An arginine on one of the target's helices stands out at this site, because both chains of the starting antibody Fv reach it. The target is a Nonomuraea transcriptional regulator with an XRE-family HTH domain, and the sequence shown may be just one domain of it. All structures here are computed models, and all binding outcomes are predictions drawn from them, not measurements.

Target: MTESLGRYLEAARVQAGHSLRHLARVTGLSFSSLYRILNDEVERPSAANLAALARALDLPVSEVFTRAGITGLADLDTLLRAEYGLSDQAIAEIHAIIDADRQKGEQP

Starting design: VH: QVQLVQSGAEVKKPGASVKVSCKAFGYTFTTSLIHWVRQAPGQGLEWVGWIDANDGFARYAQKFQGRVTMTRDTSISTAYMELSRLRSDDTAVYYCARDGDGGYRPLDSWGQGTMVTVSS VL: DIQMTQSPSSVSASVGDRVTIACQASQYINDYLNWYQQRPGKAPQLLIYAASNLASGVPSRFSGSGSGTDFTLTINSLQPEDFATYYCQQDESASLTFGGGTKLEIK

A model of the two together, with the target as the first chain:
Amino acid sequence: MTESLGRYLEAARVQAGHSLRHLARVTGLSFSSLYRILNDEVERPSAANLAALARALDLPVSEVFTRAGITGLADLDTLLRAEYGLSDQAIAEIHAIIDADRQKGEQP
Amino acid sequence: QVQLVQSGAEVKKPGASVKVSCKAFGYTFTTSLIHWVRQAPGQGLEWVGWIDANDGFARYAQKFQGRVTMTRDTSISTAYMELSRLRSDDTAVYYCARDGDGGYRPLDSWGQGTMVTVSS
Amino acid sequence: DIQMTQSPSSVSASVGDRVTIACQASQYINDYLNWYQQRPGKAPQLLIYAASNLASGVPSRFSGSGSGTDFTLTINSLQPEDFATYYCQQDESASLTFGGGTKLEIK
Repeated sequence: MTESLGRYLEAARVQAGHSLRHLARVTGLSFSSLYRILNDEVERPSAANLAALARALDLPVSEVFTRAGITGLADLDTLLRAEYGLSDQAIAEIHAIIDADRQKGEQP
Repeated sequence: QVQLVQSGAEVKKPGASVKVSCKAFGYTFTTSLIHWVRQAPGQGLEWVGWIDANDGFARYAQKFQGRVTMTRDTSISTAYMELSRLRSDDTAVYYCARDGDGGYRPLDSWGQGTMVTVSS
Repeated sequence: DIQMTQSPSSVSASVGDRVTIACQASQYINDYLNWYQQRPGKAPQLLIYAASNLASGVPSRFSGSGSGTDFTLTINSLQPEDFATYYCQQDESASLTFGGGTKLEIK
């Protein structure tokens, strides 16, 4: 059973013992933006905000993105193809760069 | 120096509406929430709601849902609270208060209060 | 909503006394508990934030303690200016709530 994004994040917040104000401080989100995300009142939260929340709550970024409807490289591929006209080969090279960088333990 | 300055006292009849203003000085208005808190004569403090000065999103206490509207005008650093369908038990001093900057956000600055009297 | 129960509702004390005021939350709020002082005819003023941190300019005779659900405000060696009403308030949730207040009166 897949929880909504807001319920998933809220459960993690309660488990970690963090207040909403603590999360706002460490993520840089406004209190109202955080409140709305956790209550499923933001249709498409930004990837940057979700990554910050995932880090603050010690959650897999991929799991948070999936629940927000930000699915893997497929959404990126669609953007790259539609906006920038990249070939399939160029997209594959971008995937390889991403994979290699992630294996170094560094973040983008 | 943070300062919140509120509009003057109001006398209203039951069924009317009142709109109280709260002008902010000494900080970047759009970085905080403005809370509204009321106090009936001889009674305690009661939270009414808050508004995010940046984008105008507001949250109200359940008791006031449907009767209160909070707005702001960022060009003059002013928040507003409008309470409709007034009744005698709405007689109170209405305070605006800023939540603080940084990680902890207590109500660290309060306006002077606006007395709203509802009587027939 | 998180309910805040404050006790006692009033207390009589003399200058120089030590007074303790209790505040209990209906659920776990970590240390997101603030205390305010309100003198007659004045707006409330922040006294303590995050359960135990004194706001700027607040005398060291004030202290706060507690976490979770049970909190206390202590005033050591009361001064004449300390006779006021004190409120606890939680800001763990988006919907703030205040305790009922404790009126501190001169004996």

HC and LC mark the binder's heavy and light chains, each numbered sequentially. That arginine, target R21, starts out in a salt bridge with HC D99. CDR-H2 covers target F31, S32, Y35 and R36, while CDR-L1 and CDR-L3 meet the stretch from R13 to H22. Each round modifies the parent, meaning the best design so far.

HC D101M+Y104P replaces two CDR-H3 residues that have no stable contact with the target. If you can only afford variants that improve binding, does this one qualify? It does; predicted binding goes up, and it becomes the parent. HC M101 rests against target F31, HC P104 grazes R21, and LC E92 gains backbone hydrogen bonds with target R13 and L20. Methionine may help by covering an aromatic ring, and proline by stiffening the loop, but their effects cannot be separated.

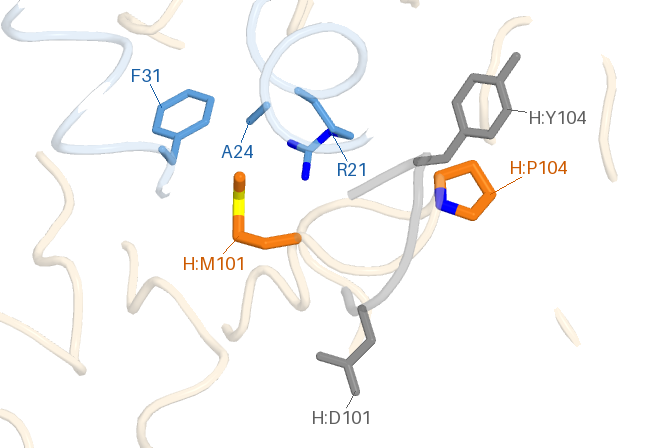
HC D101M+Y104P, with the old binder laid onto the new pose, shows old side chains in gray, new ones in orange, and target R21, A24 and F31 in blue. Only one of the repeated predictions is pictured each time, with dashes for its possible hydrogen bonds; some don't hold up in repeat predictions, and the text doesn't count them.

HC D52G+F57L alters CDR-H2, where the aspartate hydrogen-bonds to target S32 and the phenylalanine lies against S32, Y35 and R36. Does the pair strengthen, weaken or preserve binding? It weakens it greatly, by this estimate. The variant cannot be placed reliably on the target, perhaps because it gives up a polar anchor and a broad ring together.

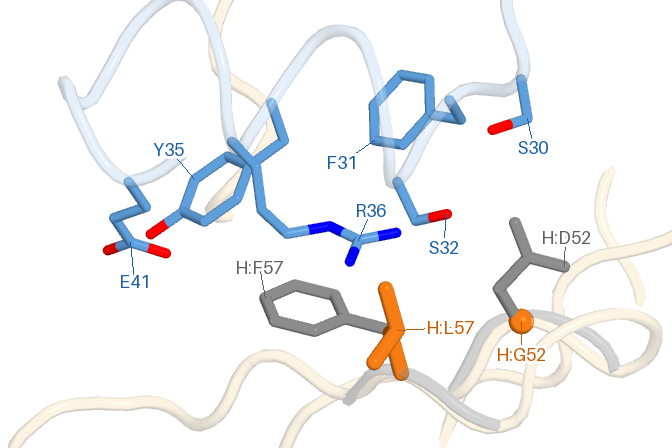
HC D52G+F57L is laid onto the parent's pose beside target S32, Y35 and R36.

LC N30L+Y32N changes two CDR-L1 residues that hydrogen-bond to the backbone of target G17. The tyrosine also bonds to the S19 backbone and touches H18, S19 and H22. Would this variant bind more weakly than the parent, or more strongly? More weakly, the prediction says. LC L30 just leans on target G17, LC N32 touches only S19, and LC E92 loses its backbone bond to R13. Lost hydrogen bonds and reduced coverage probably both matter.

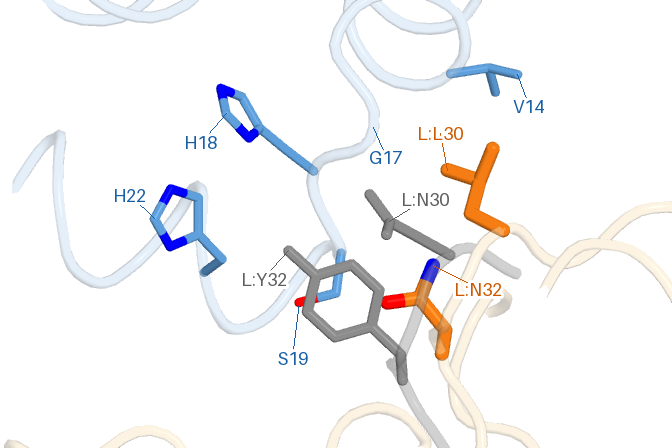
LC N30L+Y32N is shown with target G17, H18, S19 and H22.

LC N30L+A94I again replaces the asparagine bonded to target G17, now along with a CDR-L3 alanine that touches F31 and Y35. Does it earn a place on a budget reserved for improvements? It doesn't; computed binding goes down. LC I94 additionally reaches target L20, but the bond from LC position 30 to G17 disappears, as does the LC E92 backbone bond to R13. Suspicion falls on the shared LC N30L, though it is never tested alone.

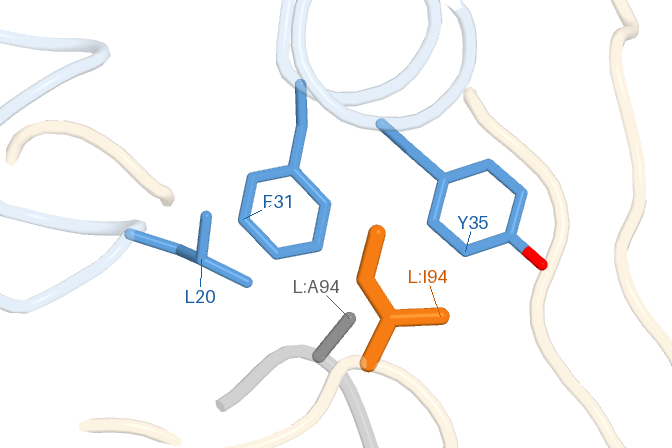
LC A94I appears beside target L20, F31 and Y35.

HC F57Y adds a hydroxyl to the ring lying against target S32, Y35 and R36. What is your best estimate: is binding strengthened, weakened or preserved? It is predicted to be preserved, so the parent stays. Tyrosine keeps those contacts and adds a hydrogen bond to target E41, which may only repay the cost of taking both groups out of water.

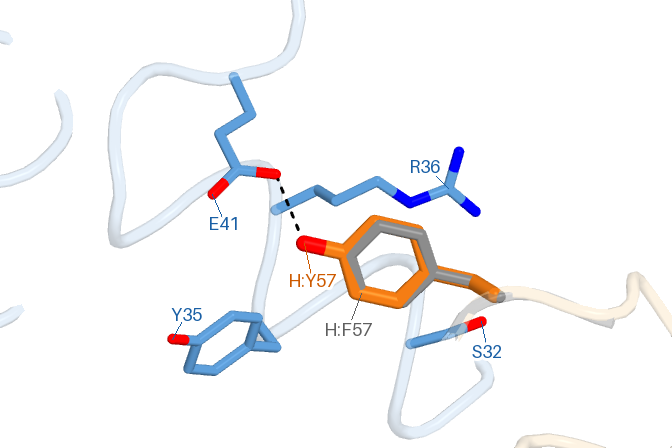
HC F57Y is shown with target S32, Y35, R36 and E41.

HC F57V swaps that same ring for a short, branched side chain. Would binding be weaker or stronger than the parent's? Far weaker, in the prediction. No dependable pose emerges. Since this substitution comes alone, it suggests that hydrophobicity is not enough here, and that spanning target S32, Y35 and R36 takes the reach and flat face of phenylalanine or tyrosine.

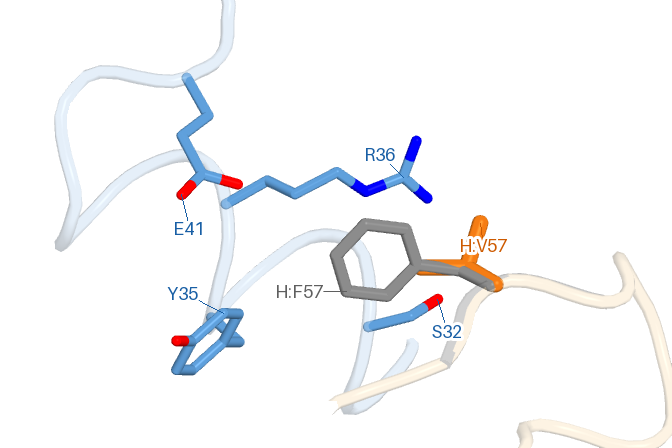
HC F57V is laid onto the parent's pose near target S32, Y35, R36 and E41.

LC E92F replaces a CDR-L3 glutamate that forms a salt bridge with target R13 and backbone hydrogen bonds with R13 and L20. If only tighter binders make the cut, does it qualify? It does; modelled binding rises, and this is the new parent. The backbone bonds remain, and the ring settles over target V14, G17, H18 and S19. Covering that patch apparently outweighs losing both the salt bridge and the bond from LC Y32 to target G17.

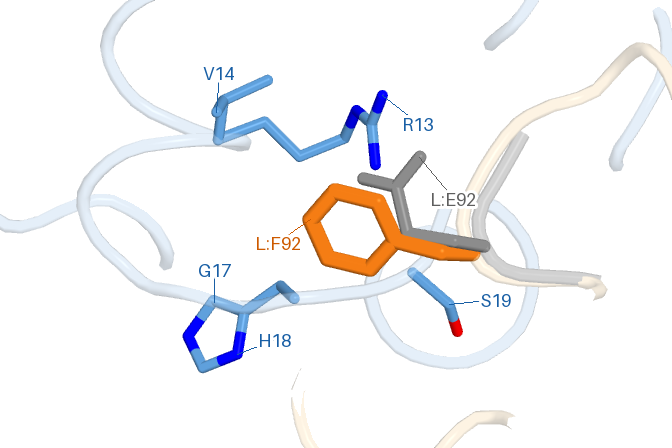
LC E92F is drawn with target R13, V14, G17, H18 and S19.

HC F57Y+G103E revisits the ring over target S32, Y35 and R36, and puts an acid in place of a CDR-H3 glycine that skims R21 and R25. Does this strengthen, weaken or preserve binding? It preserves it, by this estimate, and neither substitution is kept. HC Y57 again bonds to target E41, while LC A94 slips off F31. HC E103 finds no lasting partner, so nearby arginines do not guarantee a salt bridge.

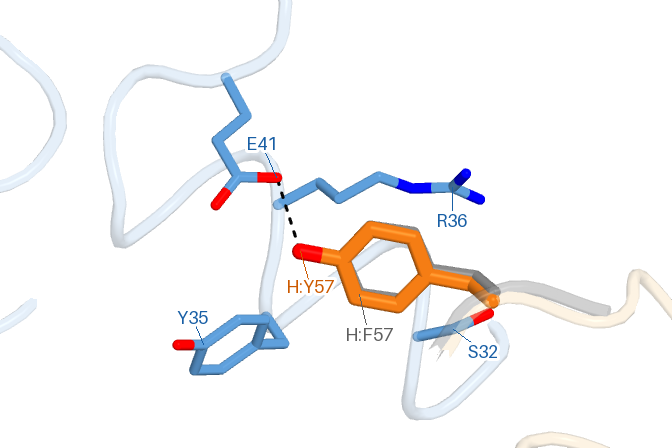
HC F57Y appears among target S32, Y35, R36 and E41.

HC D52I puts a hydrophobic residue where aspartate touches and hydrogen-bonds to target S32. Would you expect weaker or stronger binding than the parent's? Weaker, according to the model. Isoleucine contacts target F31 and S32 but cannot supply the hydrogen bond. HC W50 also loses touch with S32, and HC D55 loses its salt bridge to R36, suggesting that the aspartate helps seat the whole loop.

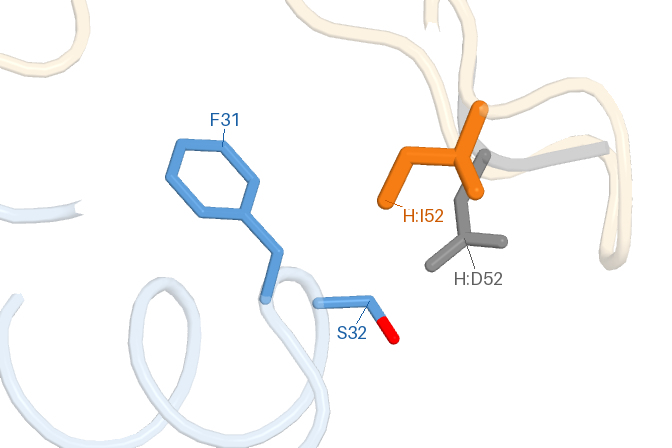
HC D52I is shown beside target F31 and S32.

HC D99E + LC F92Y lengthens the acid paired with target R21 and adds a hydroxyl to the ring covering V14, G17, H18 and S19. Is it worth a slot meant for improved binders? It isn't; predicted binding falls sharply. The pose shifts, taking HC E99 to target Y35 and LC Y92 to D40, while LC D91 loses a salt bridge with R21 and LC Y32 leaves H18. Even conservative substitutions can apparently spoil a close fit, though either could be responsible.

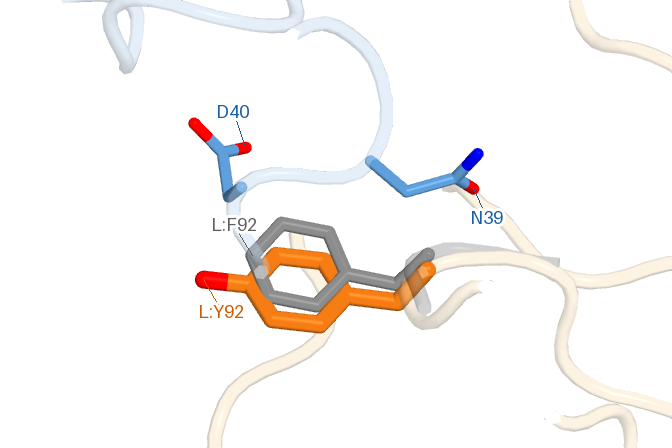
LC F92Y is shown with target N39 and D40, the old binder laid onto the new pose.

HC G100Y + LC S93N changes a CDR-H3 glycine with no persistent contact and a CDR-L3 serine that only brushes target R13 and L20. Is binding strengthened, weakened or preserved? Strengthened, by this estimate, and both substitutions pass into the parent. LC N93 hydrogen-bonds to target R13. Target R21 loses its salt bridge to LC D91 but gains bonds to the backbones of HC Y100 and G103, plus contact with HC M101. The benefit may come from asparagine's longer reach, a reshaped heavy-chain loop, or both.

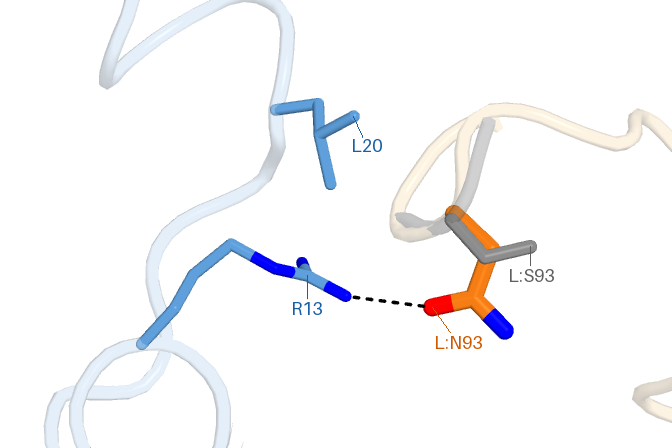
LC S93N is drawn with target R13 and L20.

LC F92L+N93Y replaces the ring over target V14, G17, H18 and S19, along with the asparagine bonded to R13. Would it bind more weakly or more strongly than the parent? More weakly, as modelled. LC L92 retains only its backbone bond to target R13, and LC Y93 rests on V14 without bonding to R13. HC Y100 and G103 also lose their bonds to target R21. New contacts, including bonds from LC Y32 to the target backbone, seem insufficient to compensate.

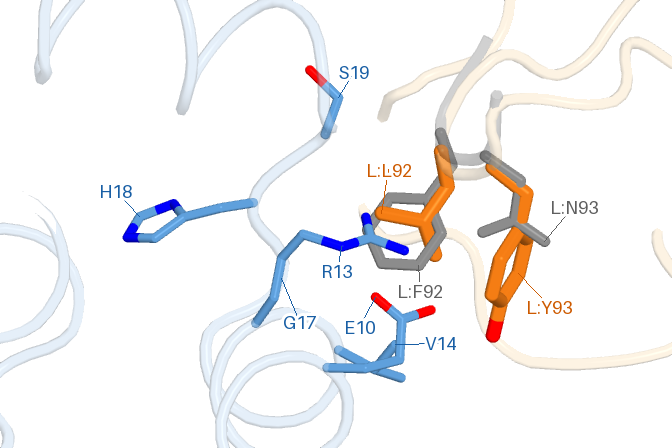
LC F92L+N93Y appears with target R13, V14, G17, H18 and S19.

HC R59Y + LC F92M exchanges that same light-chain ring and a CDR-H2 arginine that hydrogen-bonds to target Y35 and pairs with E41. With funds only for improvements, would you take it? You wouldn't; predicted binding is flat, and the parent stands. HC Y59 lies against target Y35 without either polar interaction. LC M92 keeps the backbone bonds and still covers target G17, H18 and S19, which may explain why so little changes.

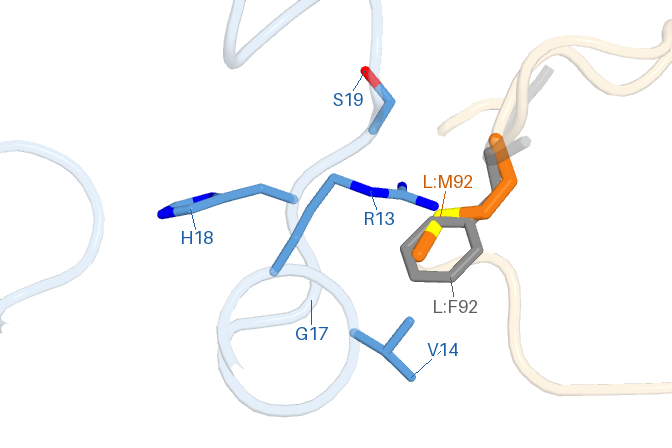
LC F92M is shown with target R13, V14, G17, H18 and S19.

HC D52R+F57M reverses the charge beside target S32 and puts a flexible chain in place of the ring on S32, Y35 and R36. Is this weaker than the parent, or stronger? It is predicted to be much weaker. The binder adopts a different pose, with HC R52 at target E10, L38 and N39, and HC M57 at R7, E10 and A11. These contacts probably reflect the loss of the original CDR-H2 fit more than a useful alternative.

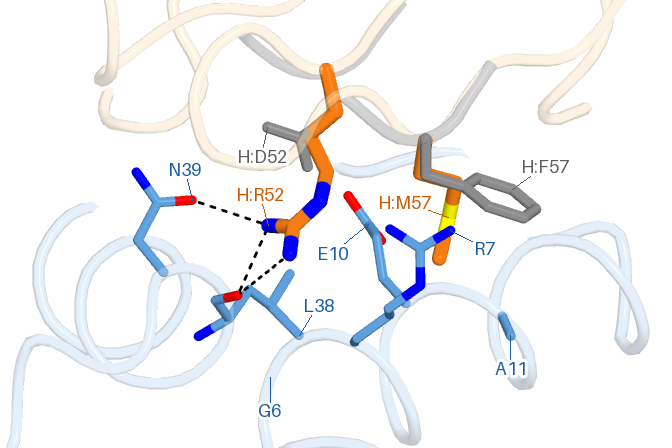
HC D52R+F57M is shown with target R7, E10, A11, L38 and N39, the old binder laid onto the new pose.

HC D99L+R105K removes the CDR-H3 acid paired with target R21 and replaces an arginine that hardly reaches that residue. Does it strengthen, weaken or preserve binding? It preserves it, by this estimate, and the parent is retained. HC L99 lies against target R21, and the HC K105 backbone hydrogen-bonds to it. Together these contacts may stand in for the salt bridge.

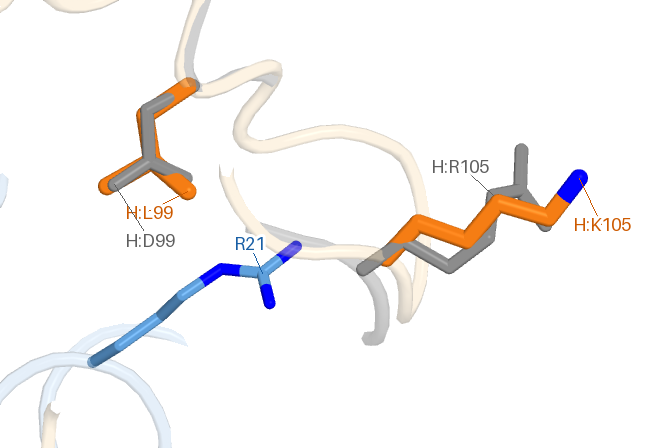
HC D99L+R105K is drawn beside target R21.

The best design of the series carries HC G100Y+D101M+Y104P and LC E92F+S93N. It is predicted to bind far better than the start, and its interface is modelled with confidence.

Final design: VH: QVQLVQSGAEVKKPGASVKVSCKAFGYTFTTSLIHWVRQAPGQGLEWVGWIDANDGFARYAQKFQGRVTMTRDTSISTAYMELSRLRSDDTAVYYCARDYMGGPRPLDSWGQGTMVTVSS VL: DIQMTQSPSSVSASVGDRVTIACQASQYINDYLNWYQQRPGKAPQLLIYAASNLASGVPSRFSGSGSGTDFTLTINSLQPEDFATYYCQQDFNASLTFGGGTKLEIK

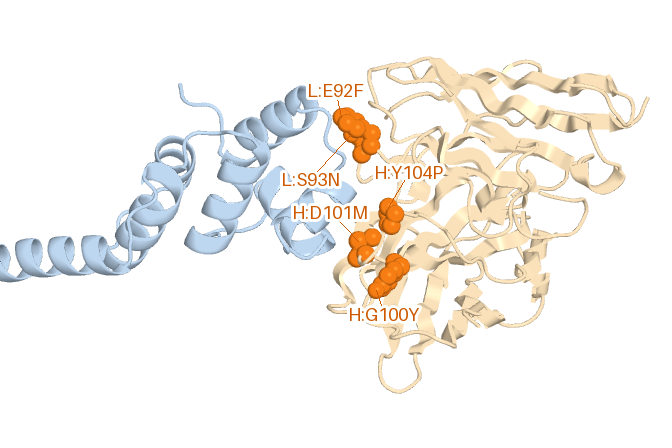
The whole final complex shows the target in pale blue, the binder in pale orange, and side chains that differ from the start as orange spheres.

Against this target, the predictions favor a CDR-H2 with a small hydrogen-bonding residue, aspartate, at HC 52 facing target S32, and an aromatic ring at HC 57 across S32, Y35 and R36. Phenylalanine and tyrosine serve about equally there. Around target F31 they favor a hydrophobic surround, supplied by HC L33, W50 and M101 with LC A94. Target R21 is held largely by the CDR-H3 backbone, and its salt bridge to HC D99 appears replaceable.

On the light chain, they favor phenylalanine at LC 92 to cover target V14 and G17 through S19, with methionine tolerated in the one pairing tried. The best design also keeps LC Y32 over target H18, S19 and H22, and asparagines at LC 30 and 93 for hydrogen bonds to G17 and R13, though the evidence for these comes from paired substitutions. The predictions argue against removing the ring at HC 57, trading the hydrogen bonds at HC 52 or LC 30 for hydrophobic contact, and assuming that an extra charge or hydroxyl will tighten binding.